Engineer: The target is a DUF296 domain-containing protein from an Acidobacteriota bacterium, possibly just one domain of it, and the binder is a nanobody.

Target sequence: MKSQTFPQHRDHLLVLNPNDEFFACLTEFAKKTGIEGARFAAIGAFESSTVAYWNRETRQYENMEVSEQVEVASLSGSIGRSGDDVKIHAHAVLDRRYGSAIGGHLVRGVVYPTLEIFVVDYGTRLTRRMDDKTGLWLLDL

Starting binder: EVQLVESGGGLVQAGGSLRLSCVASGINISNHYIAWYRQPPGNERDWVATIILKYKFYADSVKGRFTVSRDNAKNTLYLQMNSLEPEDTATYYCWDKMNSIWGQGTLVTVSS

Structure prediction before any mutation:
């Protein structure tokens, strides 16, 4: 187990508009605001999205396209850095029209009509490092 | 089978230009989060540029000199590198976030 304590933080609210893409907009916000370590949660809707399952046997993600409008019932994650690169790690649960849900590692989300992202900015760098054993960008505390 | 293959590396003099290609097969990359990284000799991989849909992001060290682009018809990502410096010498890799896969790399050597 590894841990880190943050003495204080700032809160931000980011509201995405139709056709905004979740990762692009959050990356742009993080760079502009100077965020180096944060957590977030979001609610809203996507018109199209992609979730994935990490298969430890193949060490690859298996992508599942969601080409239909969904409600974003849960979307949470963290913002960190690998050098100058902004690293966003997100998982989501997406509700379909008839009540079924699909979820996993979020890799793409195109907003319609809105997504409300609540960000807790720790004011401290959360470093992500490539892990040779898994091929994943893991938090390095 | 999903593959990324980089090409276009080589030897170039300082101040010169190169265009790298990353050709994808087994996937359609038109809406993917794809990035270029580089690994200088004896160093860790450094982020260079990312493309997400229409959005483009660059490391400070390459801003204004490098341009990332995508040709959906050819399923190919490009990195146009201008005003090359010896510090740009590295093996250049493309990486697809959605599948977490790397290409094999293409070597760029910038001589003074």
């Amino acid at each position: 187990m590894k841990s880190q304590t943050f003495p204080q933080h700032r809160d931000h609210l980011l509201v995405l508009n139709p056709n905004d893409e979740f990762f692009a907009c959050l990356t742009e916000f993080a760079k502009k605001t100077g965020i180096e370590g944060a957590r977030f949660a979001a609610i809203g809707a996507f018109e199209s999205s992609t979730v994935a399952y990490w298969n430890r046997e193949t060490r690859q993600y298996e992508n599942m396209e969601v080409s239909e409008q969904v409600e974003v019932a849960s979307l949470s994650g963290s913002i960190g850095r690998s050098g100058d690169d902004v690293k966003i790690h997100a998982h989501a649960v997406l509700d379909r029209r008839y009540g079924s849900a699909i979820g996993g590692h979020l890799v793409r989300g195109v907003v319609y009509p809105t997504l409300e992202i609540f960000v807790v900015d720790y004011g401290t760098r959360l470093t992500r490092r490539m892990d040779d054993k898994t091929g994943l960008w893991l938090l390095d505390l | 089978e999903v593959q990324l293959v980089e090409s276009g590396g080589g030897l170039v003099q300082a101040g010169g230009s190169l265009r790298l290609s990353c050709v994808a097969s087994g996937i359609n990359i038109s809406n993917h989060y794809i990035a270029w990284y580089r690994q200088p000799p004896g160093n860790e991989r450094d982020w260079v540029a990312t493309i997400i849909l229409k959005y483009k992001f660059y490391a400070d060290s390459v801003k204004g000199r490098f341009t990332v682009s995508r040709d959906n018809a050819k399923n190919t990502l490009y990195l146009q590198m201008n005003s090359l410096e010896p510090e740009d010498t590295a093996t250049y890799y493309c990486w697809d976030k959605m599948n977490s896969i790397w290409g094999q790399g293409t070597l760029v050597t910038v001589s003074s």

Where is the site?

Analyst: It spans a helical stretch around the target's F23 and A24, and strands carrying Y61, R108 and W137. Numbering is sequential along each chain, not an antibody scheme. The structures and binding changes are all predictions, not measurements.

Engineer: Changes are always in the binder, and their contact partners are the target's. Each round builds on the template, the best design so far. N31 in CDR1 meets R108, F57 in CDR2 covers A24, T27 and E28, and S100 in CDR3 meets Y61. Tell me what N31I+F57Y+S100G does to affinity.

Analyst: Lowers it sharply, by prediction. No reliable binding arrangement emerges, so contacts can't explain the loss.

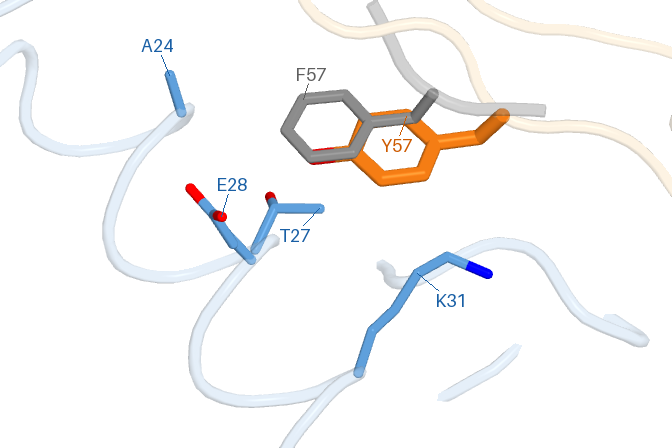
F57Y beside the target's A24, T27, E28 and K31, with the old side chain gray, the new one orange and target residues blue. In every panel, a dashed line is a polar contact in that particular model; the discussion ignores those that don't recur across predictions.

Engineer: Y33 in CDR1 rests on F23. In CDR2, Y55 rests on A24 and A59 grazes D84. Does Y33F+Y55R+A59V leave affinity intact?

Analyst: No, predicted affinity drops steeply, and the binder's placement is uncertain. Arginine may suit the nonpolar A24 poorly, but no change is isolated.

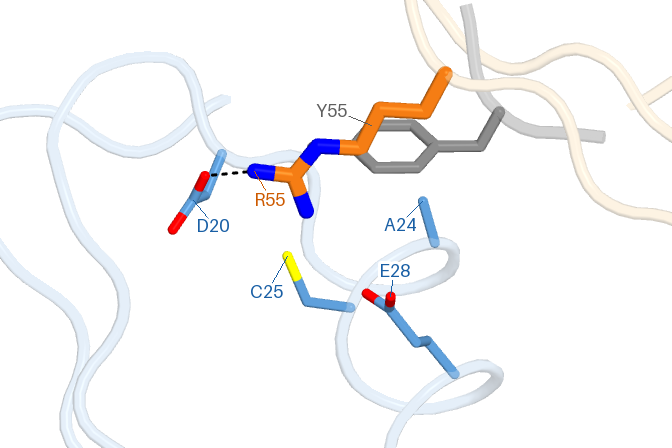
Y55R near the target's D20, A24, C25 and E28.

Engineer: I52 in CDR2 lies against F23 and A24. What's the verdict on I52F?

Analyst: Unfavorable: weaker predicted binding. The ring meets E21 and R108 instead, and the binder's M98 loses the target's T50. Phenylalanine is probably too bulky for the hydrophobic spot isoleucine fills.

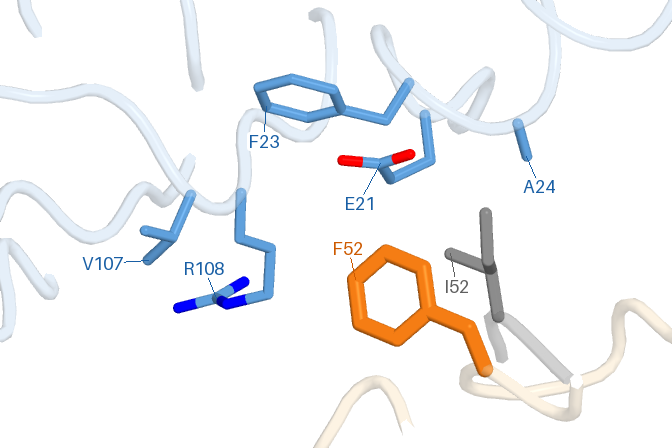
I52F among the target's E21, F23, A24 and R108.

Engineer: H32 in CDR1 has no lasting partner, L53 in CDR2 touches E21, and K97 in CDR3 touches F23. Any benefit from H32N+L53Y+K97Y?

Analyst: None. It's a large predicted liability, with no dependable geometry. Added rings might crowd the interface, though that is a guess.

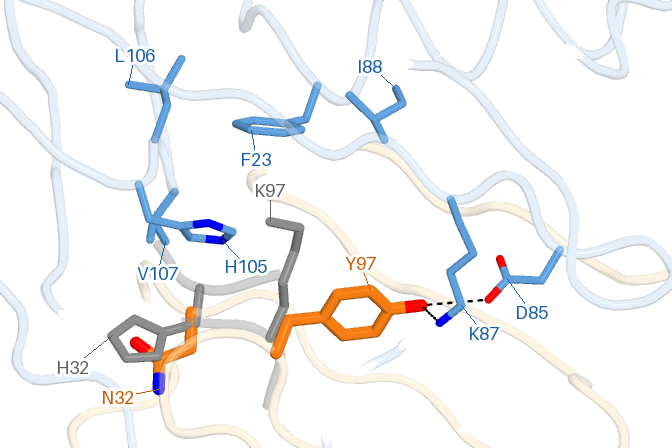
K97Y and H32N with the target's F23, K87, I88 and V107.

Engineer: N31 meets R108, I52 meets F23 and A24, and I101 in CDR3 leans on Q60. Is binding gained or reduced with N31G+I52F+I101N?

Analyst: Greatly reduced in the prediction, and the complex is poorly defined. I52F is unfavorable alone, so it probably contributes.

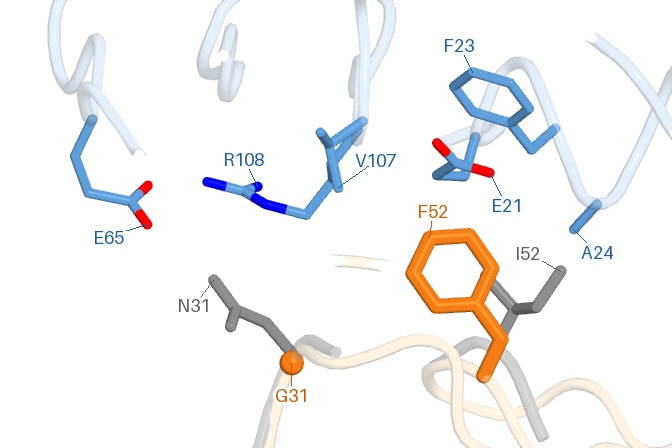
I52F and N31G near the target's E21, F23, A24 and R108.

Engineer: Again I101, against Q60. Tell me what I101T does to affinity.

Analyst: Raises it, as modelled, so it enters the template. Threonine only brushes Q60, but the binder's Y33 gains a hydrogen bond to E21 and contact with E21 and R108. The smaller, polar side chain may let the binder settle differently; local contacts alone don't explain the gain.

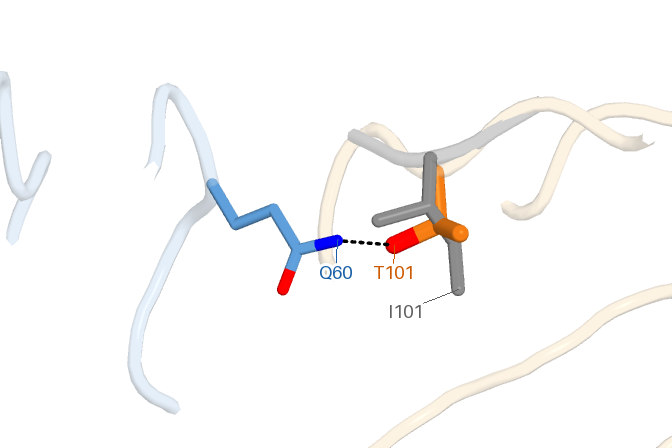
I101T beside the target's Q60.

Engineer: H32 now skims N63. In CDR3, M98 nestles against the target's T50, V107 and R108, and N99 skims Q60, Y61 and N63. Does H32N+M98D+N99R leave affinity intact?

Analyst: No, computed affinity falls a long way. N32 grazes R108, R99 lies on N63, and D98 keeps V107 and forms a salt bridge with R108. But T50 is lost, as are Y33's new contacts. A charge pair apparently can't make up for that packing, though any of the changes could be responsible.

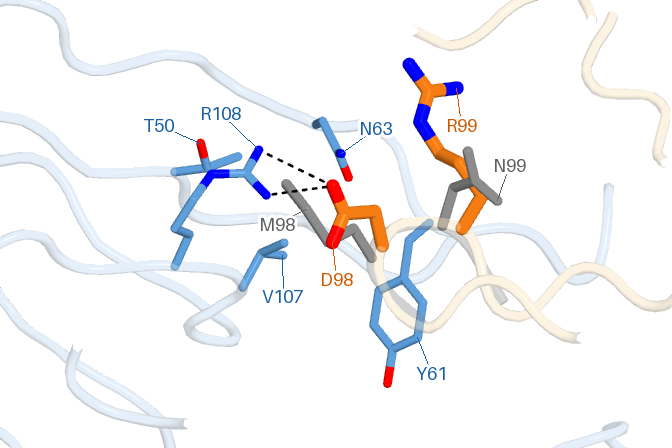
M98D and N99R with the target's T50, N63, V107 and R108.

Engineer: The binder's own T50, in CDR2, grazes D85, I52 sits on A24, and S100 on Y61. What's the verdict on T50N+I52L+S100Q?

Analyst: Unfavorable: much weaker predicted binding. With no trustworthy placement, the cause stays open.

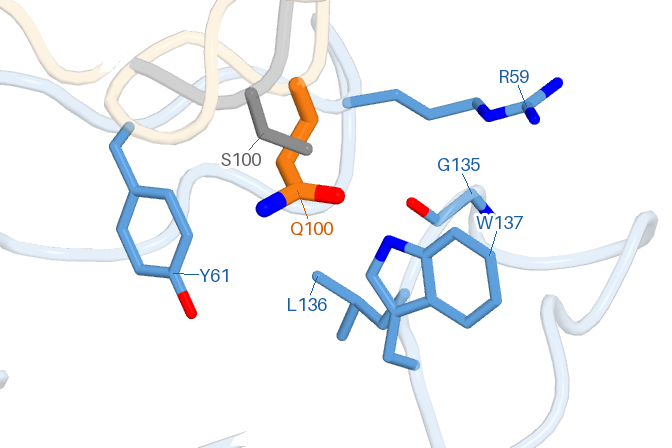
S100Q near the target's Y61, G135, L136 and W137.

Engineer: In CDR2, Y58 brushes K31 and A59 brushes D84, while S100 rests on Y61. Any benefit from Y58F+A59G+S100N?

Analyst: Yes, a predicted benefit, and all three join I101T in the template. F58 and G59 keep the same faint contacts. N100 stays on Y61 and adds a hydrogen bond to the backbone of G135. Its amide plausibly reaches where serine can't, but the credit belongs to the set.

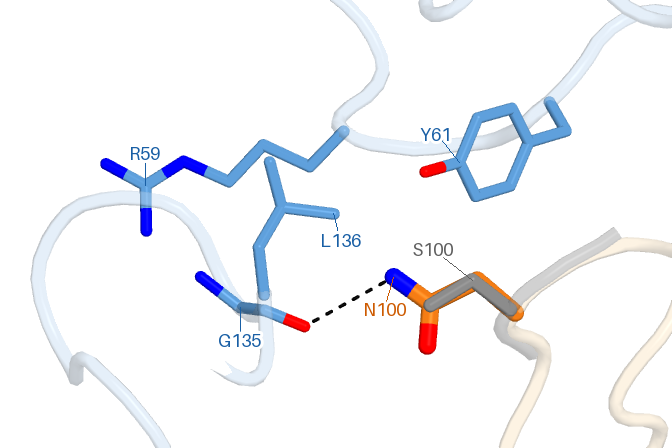
S100N with the target's R59, Y61, G135 and L136.

Engineer: L53 lies on E21, F57 covers A24, T27 and E28, and W95 in CDR3 rests on W137. Is binding gained or reduced with L53N+F57V+W95L?

Analyst: Heavily reduced, by prediction. N53 hardly reaches E21, V57 meets K31 instead, and L95 has no stable partner. Smaller side chains likely leave the helix and W137 less well covered.

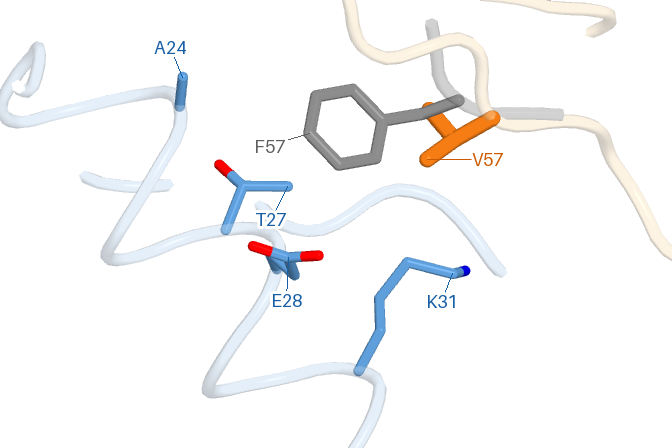
F57V beside the target's A24, T27, E28 and K31.

Engineer: Y55 touches A24, F57 spans that same helix, and F58 grazes K31. Tell me what Y55W+F57G+F58I does to affinity.

Analyst: Lowers predicted affinity severely, leaving no credible arrangement. Glycine strips away the ring covering the helix, a plausible but unisolated cause.

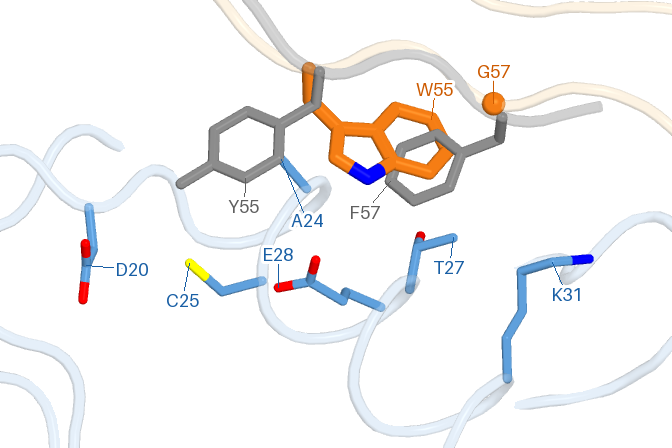
Y55W and F57G laid onto the earlier design's pose, near the target's A24, T27, E28 and K31.

Engineer: W95 meets W137, N100 meets Y61 and bonds to G135, and T101 now hydrogen-bonds to Q60. Does W95F+N100R+T101N leave affinity intact?

Analyst: No, modelled affinity drops markedly. F95 keeps W137, and R100 keeps its partners and adds W137, but N101 lets go of Q60. The binder's M98 loses the target's T50, N99 loses a backbone hydrogen bond with Y61, and K97 nears the like-charged K87. CDR3 seems pushed out of position.

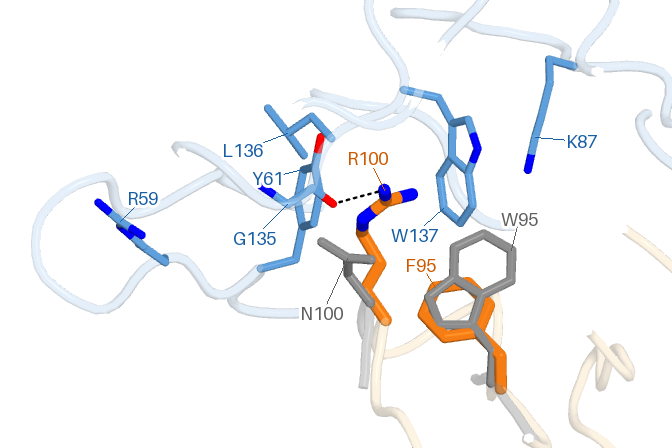
N100R and W95F with the target's Y61, K87, G135 and W137.

Engineer: N99 pairs backbone to backbone with Y61, N100 holds Y61 and G135, and T101 bonds to Q60. What's the verdict on N99S+N100Y+T101L?

Analyst: Unfavorable: binding is predicted to weaken. Y100 spreads over Y61, L136 and W137 without the G135 bond, S99 has no lasting contact, and L101 just grazes Q60. The extra packing, and a backbone bond from the binder's M98 to N63, apparently don't repay the lost hydrogen bonds.

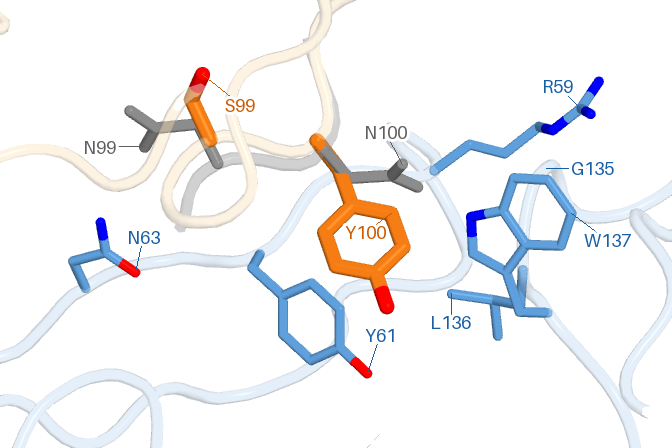
N100Y and N99S with the target's Y61, G135, L136 and W137.

Engineer: K97 skims F23 and I88, N99 bonds to Y61, and N100 engages Y61 and G135. Any benefit from K97Y+N99R+N100S?

Analyst: None. It's a major predicted liability, with no settled complex to inspect. Reverting to serine may forfeit the G135 bond, but the other changes also appear in earlier losing sets.

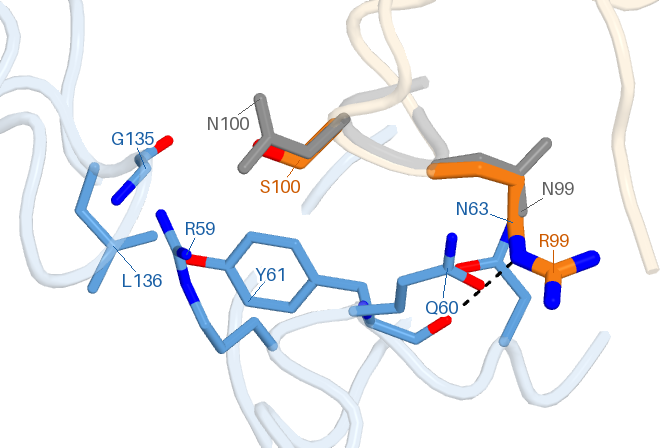
N100S and N99R near the target's Q60, Y61, N63 and G135.

Engineer: Take N99, with its backbone bond to Y61. Is binding gained or reduced with N99T?

Analyst: Neither; it's about unchanged in the prediction, so the template keeps N99. Threonine retains the bond, probably because it uses main-chain atoms both residues share.

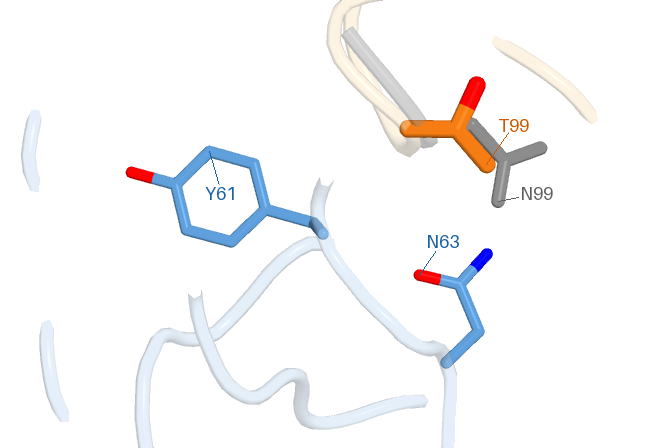
N99T beside the target's Y61 and N63.

Engineer: N100 rests on Y61 and bonds to G135. Tell me what N100H does to affinity.

Analyst: Lowers it substantially, as computed. Histidine keeps both interactions and presses against G135 and L136. The binder's K97 gains contact with F23 and M98 a backbone bond to N63, but N99 loses its bond to Y61 and T101 its bond to Q60. The ring likely dislodges its neighbors.

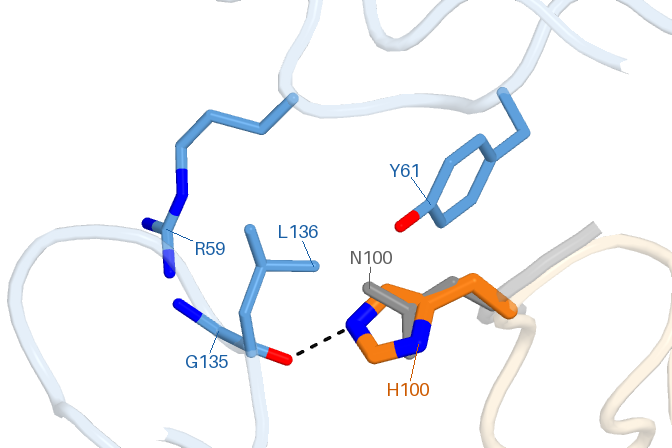
N100H with the target's R59, Y61, G135 and L136.

Engineer: Which design comes out best?

Analyst: The one carrying Y58F+A59G+S100N+I101T. It is predicted to bind far better than the start, with moderate confidence in the interface.

Final binder: EVQLVESGGGLVQAGGSLRLSCVASGINISNHYIAWYRQPPGNERDWVATIILKYKFFGDSVKGRFTVSRDNAKNTLYLQMNSLEPEDTATYYCWDKMNNTWGQGTLVTVSS

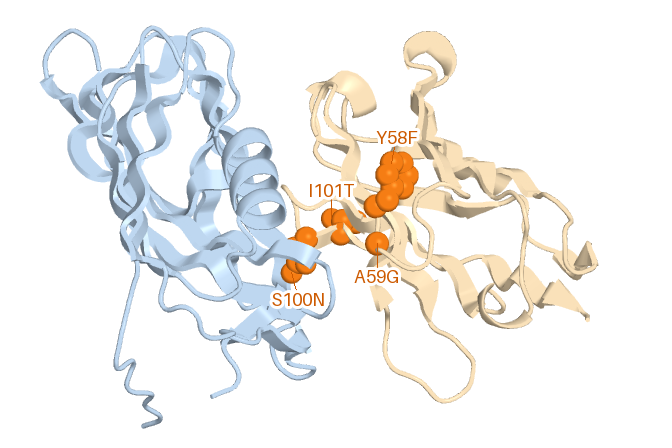
The final complex, with the target pale blue, the binder pale orange and side chains that differ from the start as orange spheres.

Engineer: What does this target want from a binder?

Analyst: The predictions favor hydrophobic cover over the target's F23, A24 and adjoining helix: compact I52, with aromatic Y33, Y55 and F57. Y33 also bonds to the target's E21, which L53 touches. The binder's W95 and W102 cover the target's W137, and flexible, nonpolar M98 fits the target's T50, V107 and R108.

Further along CDR3, they favor small polar residues: asparagine or threonine at 99 for backbone pairing with the target's Y61, asparagine at 100 for G135, and threonine at 101 for Q60. The framework contributes too, though it is never varied: Y37 bonds to the target's D85 and K87, E44 pairs with R129, and W47 lies on D84 and D85.

The clearest things to avoid are phenylalanine at binder position 52 and histidine at 100, each a predicted loss alone. Combined changes also caution against other bulky residues at 100, shrinking 57 or 95, and a charge at 98. A new contact seems worth little if it unseats those around it.